Redesigning a minibinder for a DUF6265 protein

The target was a DUF6265 domain-containing protein from Flavobacteriia, possibly a single domain of it. The site spanned several strands and their neighbouring loops, mixing hydrophobic and charged side chains.

Target sequence: MLKHLFSILLLLSLSGKAIGQNTLTYNDEKGSPKATLQDVKWISGTWRGEAMGGTCEEFWDQPSGNTMLFCFKFLENDKVIFYELGHIIEADNTLFLELKHFGPDLKGWEKADEKQTFRLVKQDENRVYFDRFTFEKVSDNEINIYVVFEKSGEEMLFNYKREKS

Starting binder, a helical protein of 79 residues: MKKRITEEEALKLMEAAFKAYKEERGIESSREEIEEMARLLVRAVNDGDDGAAFVIRLDFEGSPRALDVFLRLVEEYPS

Modelled complex:
Amino acid sequence: MLKHLFSILLLLSLSGKAIGQNTLTYNDEKGSPKATLQDVKWISGTWRGEAMGGTCEEFWDQPSGNTMLFCFKFLENDKVIFYELGHIIEADNTLFLELKHFGPDLKGWEKADEKQTFRLVKQDENRVYFDRFTFEKVSDNEINIYVVFEKSGEEMLFNYKREKS
Amino acid sequence: MKKRITEEEALKLMEAAFKAYKEERGIESSREEIEEMARLLVRAVNDGDDGAAFVIRLDFEGSPRALDVFLRLVEEYPS
């Protein structure tokens, strides 16, 4: 058990890490570019990959109601460790990524009236940059998600393959 | 039977961990960040939330001293 935990930490340091090369930070003075959910519709689908020493599973709904809903599940040794529930919403002619975290018992980590919000920074042909949170289209069946852990500043890579539906 | 942690105790421990993190990495943390992590610690200890513990560990990756503060706590409050 202790040896396995040490190995997980080492794997996270080696396999899923991309140091600051693929993410941007939001600048209040510049604000967000104009965007619509059609610009990010390619994120829709069921995705599976390996990160953080375990298995990541993520589902993104199709755009409706100015929203793309998503859920995320992290598994270690076939056990659920935590969930995320969130959305990309279209508001003020731009996009916001927002989410909350839950333990396996479905109890939330954020206060009832709090959430994490990631402002849109930039879009490229194959990338959508939210503050410290980047989606990259590799192909119709493969995406990358780069997330910066706020404290360490380390960039984590989630390489996802599309599950068929 | 399980040892519980109060919010005040969790906050003091997180303040110590973030102090160690600042000393090792030179990165300041906001009060809100420290309070948020303290709530995760309460979840990890009092409710056996392994995901909260996992995320705390990830956040202290890169600061062995801060991680040591957290790991000693985990041993003191076995789930």
């Amino acid at each position: 058990m202790l040896k396995h935990l040490f190995s997980i930490l080492l794997l996270l340091s080696l396999s899923g890490k991309a140091i600051g090369q693929n993410t941007l930070t939001y600048n209040d003075e510049k604000g967000s570019p104009k965007a619509t959910l059609q610009d990010v519709k390619w994120i829709s689908g069921t995705w599976r990959g390996e990160a953080m020493g375990g298995t990541c599973e993520e589902f993104w709904d199709q755009p409706s109601g100015n929203t793309m809903l998503f859920c995320f599940k992290f598994l270690e040794n076939d056990k659920v460790i935590f969930y995320e529930l969130g959305h990309i919403i279209e508001a003020d002619n731009t996009l916001f990524l927002e989410l909350k975290h839950f333990g396996p018992d479905l109890k939330g980590w954020e206060k009832a009236d709090e959430k994490q919000t990631f402002r849109l920074v930039k879009q490229d042909e194959n990338r959508v940059y939210f503050d410290r949170f980047t989606f990259e289209k590799v192909s119709d069946n493969e995406i990358n998600i780069y997330v910066v852990f706020e404290k360490s500043g380390e960039e984590m890579l989630f390489n996802y393959k599309r599950e068929k539906s | 039977m399980k040892k519980r942690i109060t919010e005040e105790e969790a906050l003091k421990l997180m303040e110590a961990a973030f102090k160690a993190y600042k000393e090792e990495r030179g990165i300041e943390s906001s009060r809100e960040e420290i309070e948020e992590m303290a709530r995760l610690l309460v979840r990890a200890v009092n409710d056996g939330d392994d995901g909260a513990a996992f995320v705390i560990r990830l956040d202290f990756e890169g600061s062995p001293r801060a991680l040591d503060v957290f790991l000693r706590l985990v041993e003191e409050y076995p789930s």

All structures and effects on binding here were computational predictions, not measurements. Each step made substitutions in the best binder so far, called the parent sequence.

Step 1. Carrying Glu36Tyr, the binder formed a much stronger predicted interaction than the starting design. On helix 2, the glutamate had only grazed the target's Gln116. Tyrosine lay against the target's Trp109 and Glu110 and hydrogen-bonded to the latter, so its ring and polar tip both seemed well suited. It was kept.

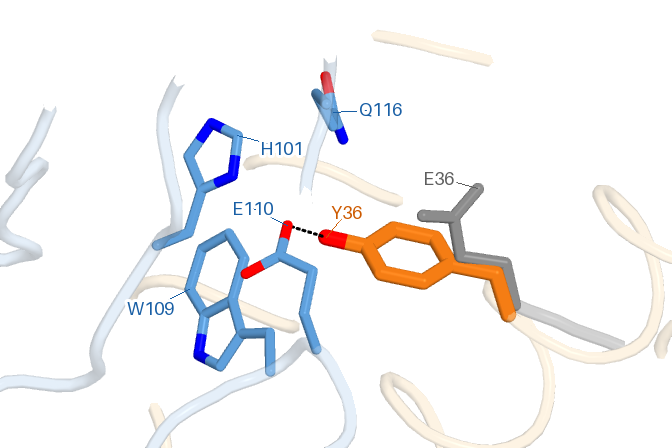
Glu36Tyr near the target's Trp109, Glu110 and Gln116, with the old side chain gray, the new one orange and target residues blue. Dashes in these pictures mark polar contacts in a single prediction; the text goes by what most predictions agree on, which may be fewer bonds.

Step 2. What Glu28Asp and Asp50Ile did together, basically, was boost predicted binding. Loop position 28 retained its backbone hydrogen bond to the target's Lys151. On helix 3, position 50 traded a salt bridge with the target's Lys79 for hydrophobic contact with Lys79, Ile81 and Pro104, and the pose shifted. Covering that patch may have been worth more than the charge pair. Both were carried forward.

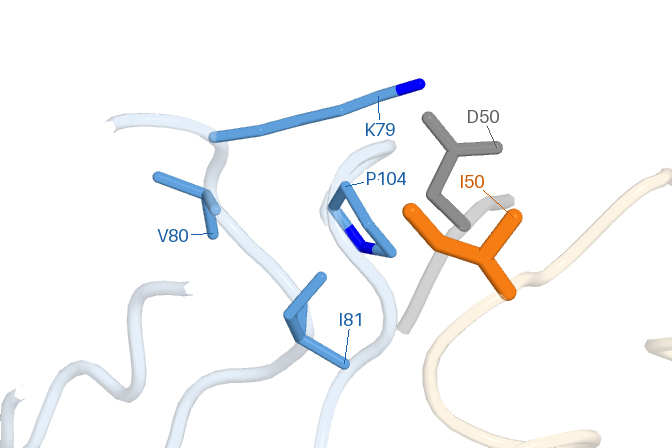
Asp50Ile beside the target's Lys79, Ile81 and Pro104.

Step 3. In comparison to the parent sequence, the Leu58Lys binder showed essentially unchanged predicted affinity. The helix 3 leucine had touched the target's Phe149, whereas lysine found no lasting partner as the binder shifted. That leucine was apparently dispensable, but the parent sequence stayed.

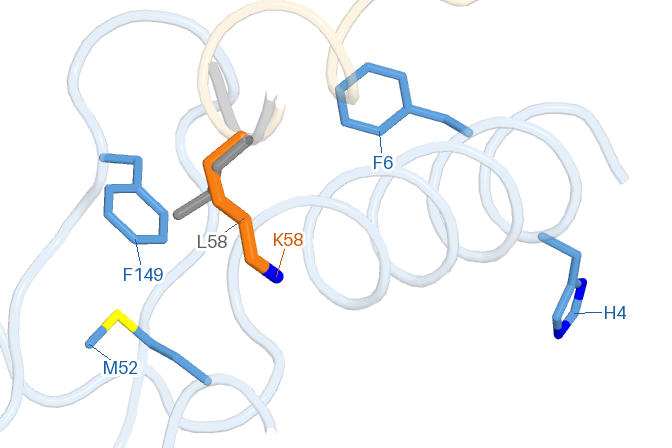
Leu58Lys near the target's Met52 and Phe149.

Step 4. Honestly, the Ile27Met and Ala52Arg mutant looked like a big step backward in the prediction. Loop residue Ile27 had rested on the target's Lys151, and Ala52, on helix 3, against its Trp109. The variant could not be placed reliably and was dropped. Arginine may have been too bulky, though its effect was not isolated.

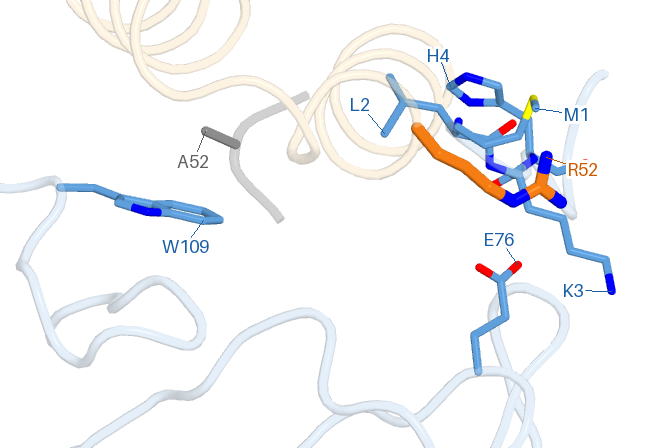
Ala52Arg overlaid on the parent's pose, near the target's Glu76 and Trp109.

Step 5. Leu40Ala with Arg57Leu was likely very detrimental to binding, relative to the parent sequence. No dependable pose emerged. Leu40, on helix 2, had leaned on the target's Trp109, while Arg57, on helix 3, had no consistent partner. Losing cover over the tryptophan was a plausible cause, but Arg57Leu could also have contributed.

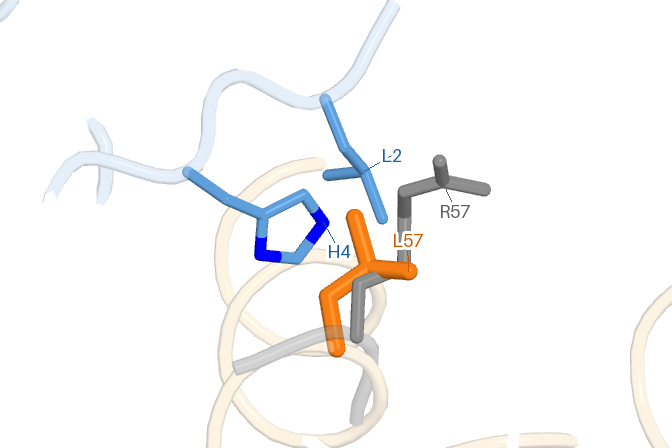
Arg57Leu overlaid on the parent's pose, near the target's Leu2 and His4.

Step 6. Carrying Tyr36Ile and Leu40Tyr, the binder formed a far weaker predicted interaction, with an uncertain pose. Both original residues had touched the target's Trp109. Isoleucine could not supply the side-chain hydrogen bond to the target's Glu110, and a ring one turn along the helix apparently did not compensate.

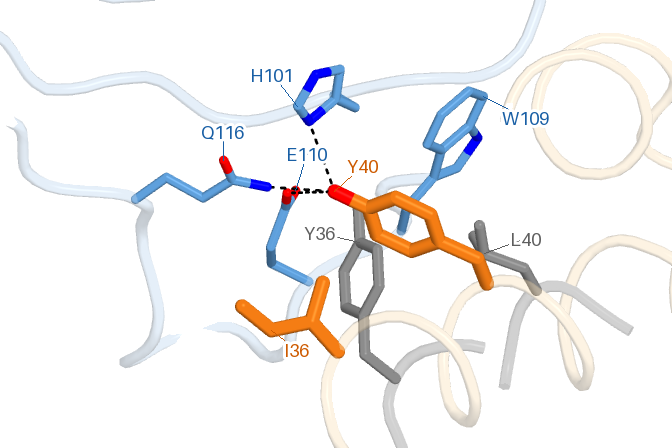
Tyr36Ile and Leu40Tyr by the target's Trp109 and Glu110.

Step 7. What Arg39Met did was reduce predicted binding. The helix 2 arginine had made a salt bridge to the target's Glu114 and lain along its Lys111, despite their shared charge. Methionine merely brushed the target's Trp109. The pose shifted, and the binder's Arg43 gained a hydrogen bond to the backbone of the target's Lys107, seemingly too little to replace the lost contacts.

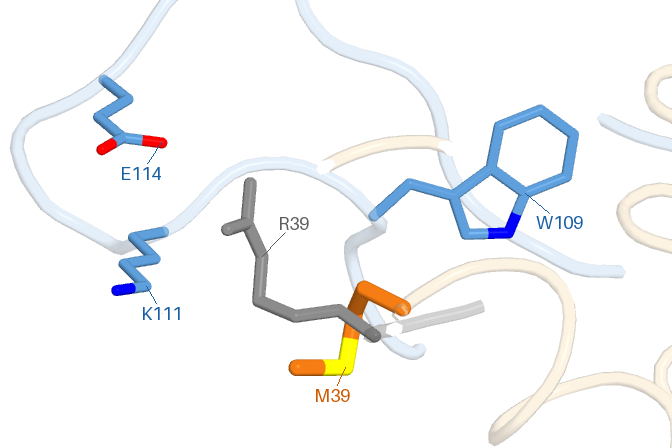
Arg39Met with the target's Trp109, Lys111 and Glu114.

Step 8. Compared with the parent sequence, the binder carrying Arg25Gln, Asp28Pro and Phe54Glu showed a large loss of predicted affinity, leaving its placement unclear. Arg25, on helix 1, had no regular partner, and proline could have distorted the loop at 28. Phe54, on helix 3, had nestled among the target's Met52, Phe74 and Ile81, an oily setting that would be expected to disfavor glutamate.

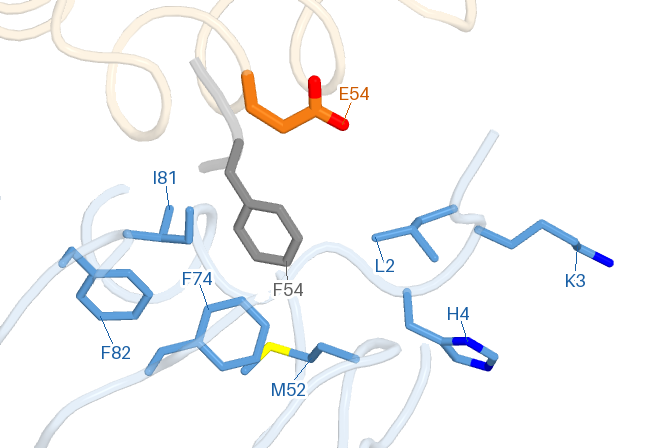
Phe54Glu among the target's Met52, Phe74, Ile81 and Phe82.

Step 9. The Ile27His, Leu40Trp and Phe54Ser mutant looked like a major setback in the model, which settled on no trustworthy pose. The original residues had met the target's Lys151, Trp109 and hydrophobic strand patch, respectively. Serine may have left that patch uncovered, and tryptophan may have crowded the interface, but neither was tested alone.

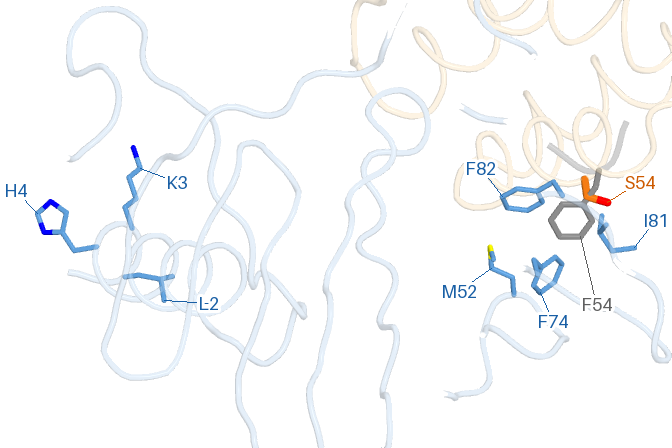
Phe54Ser facing the target's Met52, Phe74, Ile81 and Phe82.

Step 10. Val55Met, Leu58Lys and Asp59Thr together were likely beneficial for binding. All lay on helix 3, and the pose shifted. Met55 kept valine's contact with the target's Trp109 and also reached Phe82. Lys58 met the target's Phe149 and, newly, Met156. Thr59 touched the target's Phe149 and Lys151, where the parent's aspartate had no stable contact. Since Leu58Lys alone had been neutral, the gain probably needed one or both companions. All three entered the parent sequence.

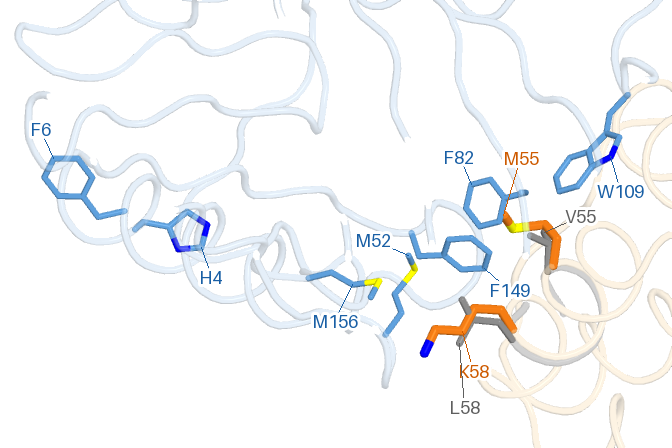
Val55Met and Leu58Lys with the target's Phe82, Trp109, Phe149 and Met156.

Step 11. Carrying Ile27Gln and Ala52Val, the binder formed a much weaker predicted interaction. The new residues still touched the target's Lys151 and Trp109, respectively, but the pose moved and the binder's Tyr36 lost contact with Trp109. The branched valine may have pushed the binder out of place, though the glutamine could not be ruled out.

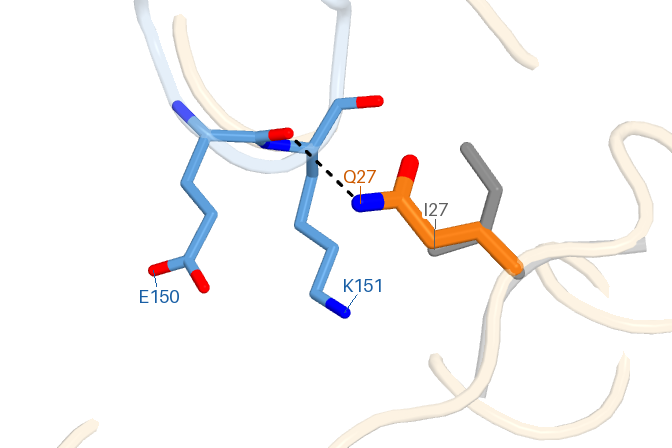
Ile27Gln near the target's Glu150 and Lys151, with the old binder overlaid on the new pose.

Step 12. What Ser30Thr did, basically, was leave predicted binding as it was. Neither side chain at this loop position engaged the target consistently, so the extra methyl group presumably mattered little. Serine stayed.

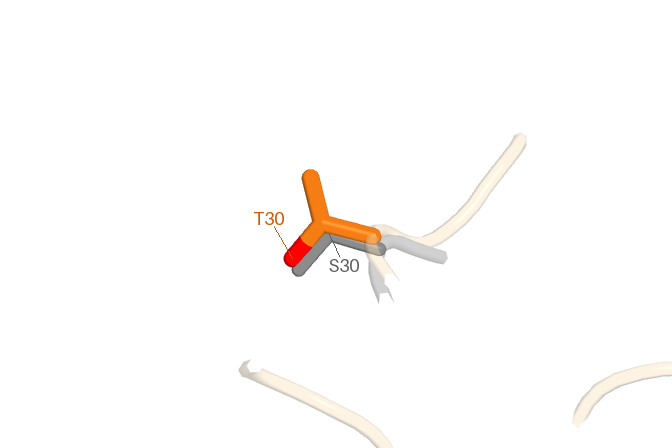
Ser30Thr, with no target residue close enough to draw.

Step 13. Against the parent sequence, the Gly51Glu binder showed a steep loss of predicted affinity and could not be positioned with confidence. Gly51, on helix 3, had made a backbone-to-backbone hydrogen bond with the target's Ile81. So close an approach probably left no room for a long, charged side chain.

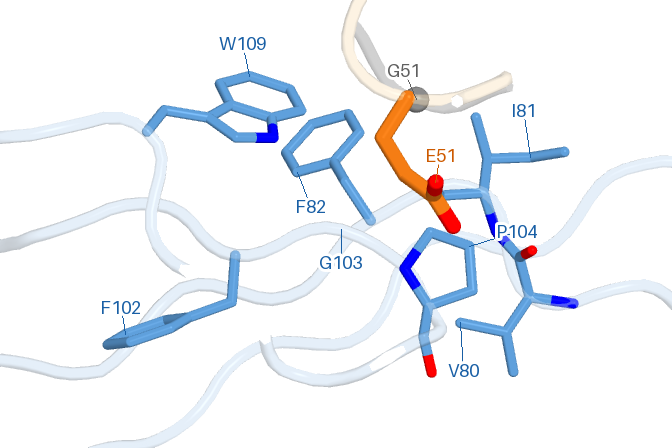
Gly51Glu overlaid on the parent's pose, near the target's Ile81, Phe82 and Pro104.

Step 14. Honestly, the Arg39Lys, Asp49His and Gly51Ser mutant looked far worse in the prediction, and its pose was unresolved. Loop residue Asp49 had hydrogen-bonded to the target's Trp109, despite sitting near the like-charged Asp105. The substitutions put that bond at risk, along with the salt bridge at 39 and the tight fit at 51. Their separate costs remained unknown.

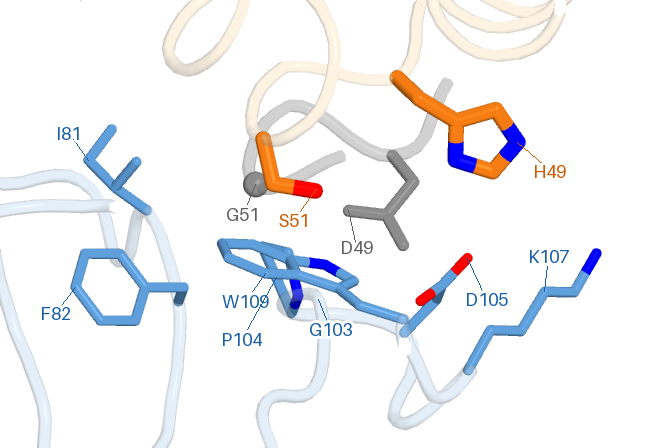
Asp49His and Gly51Ser near the target's Ile81, Asp105 and Trp109.

Step 15. Glu33Ala, Lys58Ala and Thr59Ser were likely strongly detrimental to binding as a set. On helix 2, Ala33 still touched the target's Lys151 but gave up the salt bridge. Ala58 lost the target's Met156 and hardly reached Phe149, while Ser59 retained only Lys151. The binder's Asp28 also lost its hydrogen bond. Shortening these side chains seemed to loosen this whole edge of the interface.

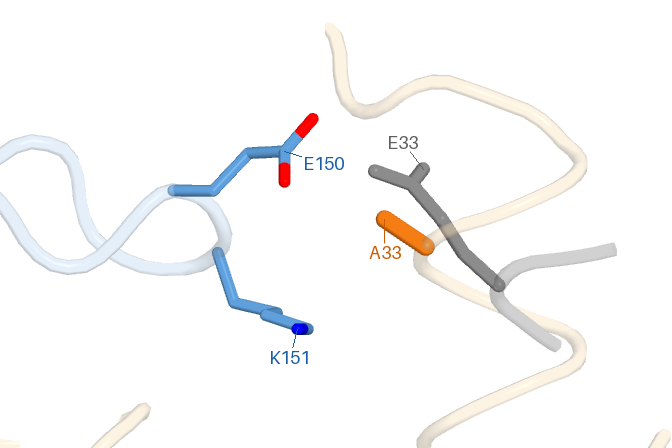
Glu33Ala beside the target's Glu150 and Lys151.

Step 16. Carrying Tyr36Asn, the binder formed a weaker predicted interaction than the parent sequence. Asparagine held none of tyrosine's contacts with the target's Trp109 and Glu110. It could hydrogen-bond in principle, but probably lacked the reach and the broad ring surface.

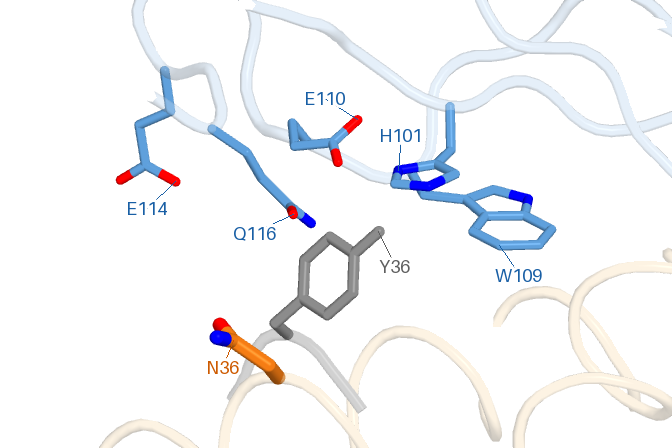
Tyr36Asn near the target's Trp109 and Glu110.

Step 17. What Asp28Glu did was leave predicted binding about the same, so aspartate was retained. Either residue supported the backbone hydrogen bond to the target's Lys151. This reversal suggested that Asp50Ile had supplied the gain in step 2.

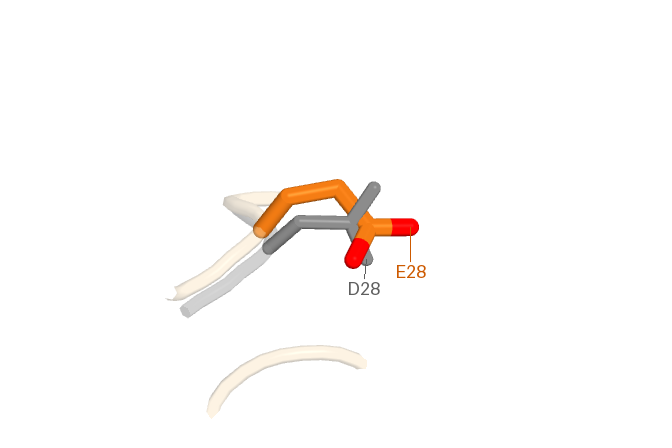
Asp28Glu, with no target residue near enough to show.

Step 18. In comparison to the parent sequence, the binder carrying Tyr21Trp, Arg39Ile and Leu40Trp showed a large drop in predicted affinity, with no credible pose. Tyr21, on helix 1, had rested against the target's Lys151. Isoleucine could not form the salt bridge to the target's Glu114, and either tryptophan might have been too large, so no single cause stood out.

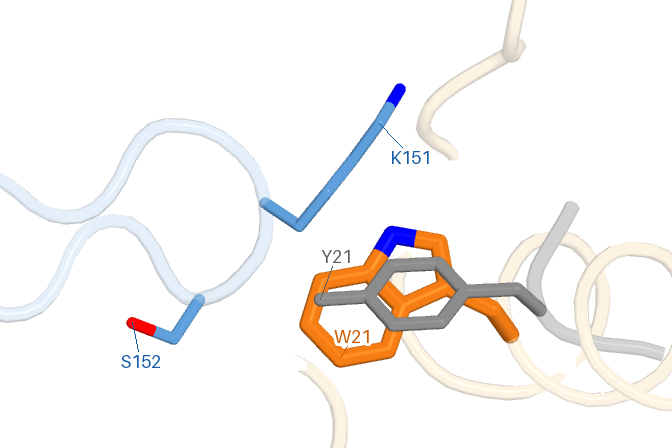
Tyr21Trp near the target's Lys151 and Ser152.

The best design came from step 10 and carried Glu28Asp, Glu36Tyr, Asp50Ile, Val55Met, Leu58Lys and Asp59Thr. Its interface was modelled confidently, and it was predicted to bind far better than the start.

Final sequence: MKKRITEEEALKLMEAAFKAYKEERGIDSSREEIEYMARLLVRAVNDGDIGAAFMIRKTFEGSPRALDVFLRLVEEYPS

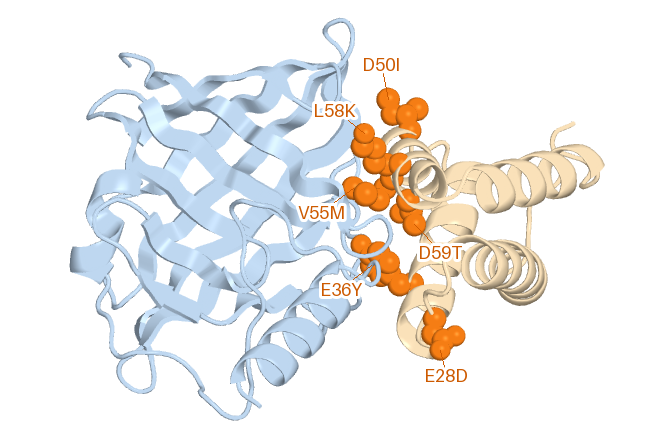
The final complex, with the target pale blue, the binder pale orange and side chains that differ from the start as orange spheres.

The predictions favored a binder that surrounded the target's Trp109, using tyrosine at 36, leucine at 40, alanine at 52, methionine at 55 and a hydrogen bond from Asp49. Along the target's strands, they favored hydrophobic Ile50 and Phe54, with glycine at 51 allowing the backbones to meet. The binder's Arg39 and Glu33 supplied salt bridges to the target's Glu114 and Lys151. Binder residues Tyr21, Ile27, Ser29 and Thr59 also gathered around that lysine, while Lys58 and Thr59 covered the target's Phe149.

Conservative swaps at 28 and 30 were tolerated. The clearest things to avoid were glutamate at 51, losing the tyrosine at 36 and removing the positive charge at 39. The predictions also disfavored enlarging 52, resizing 40, making 54 polar and trimming 33, 58 and 59, although those changes were only tested in combinations.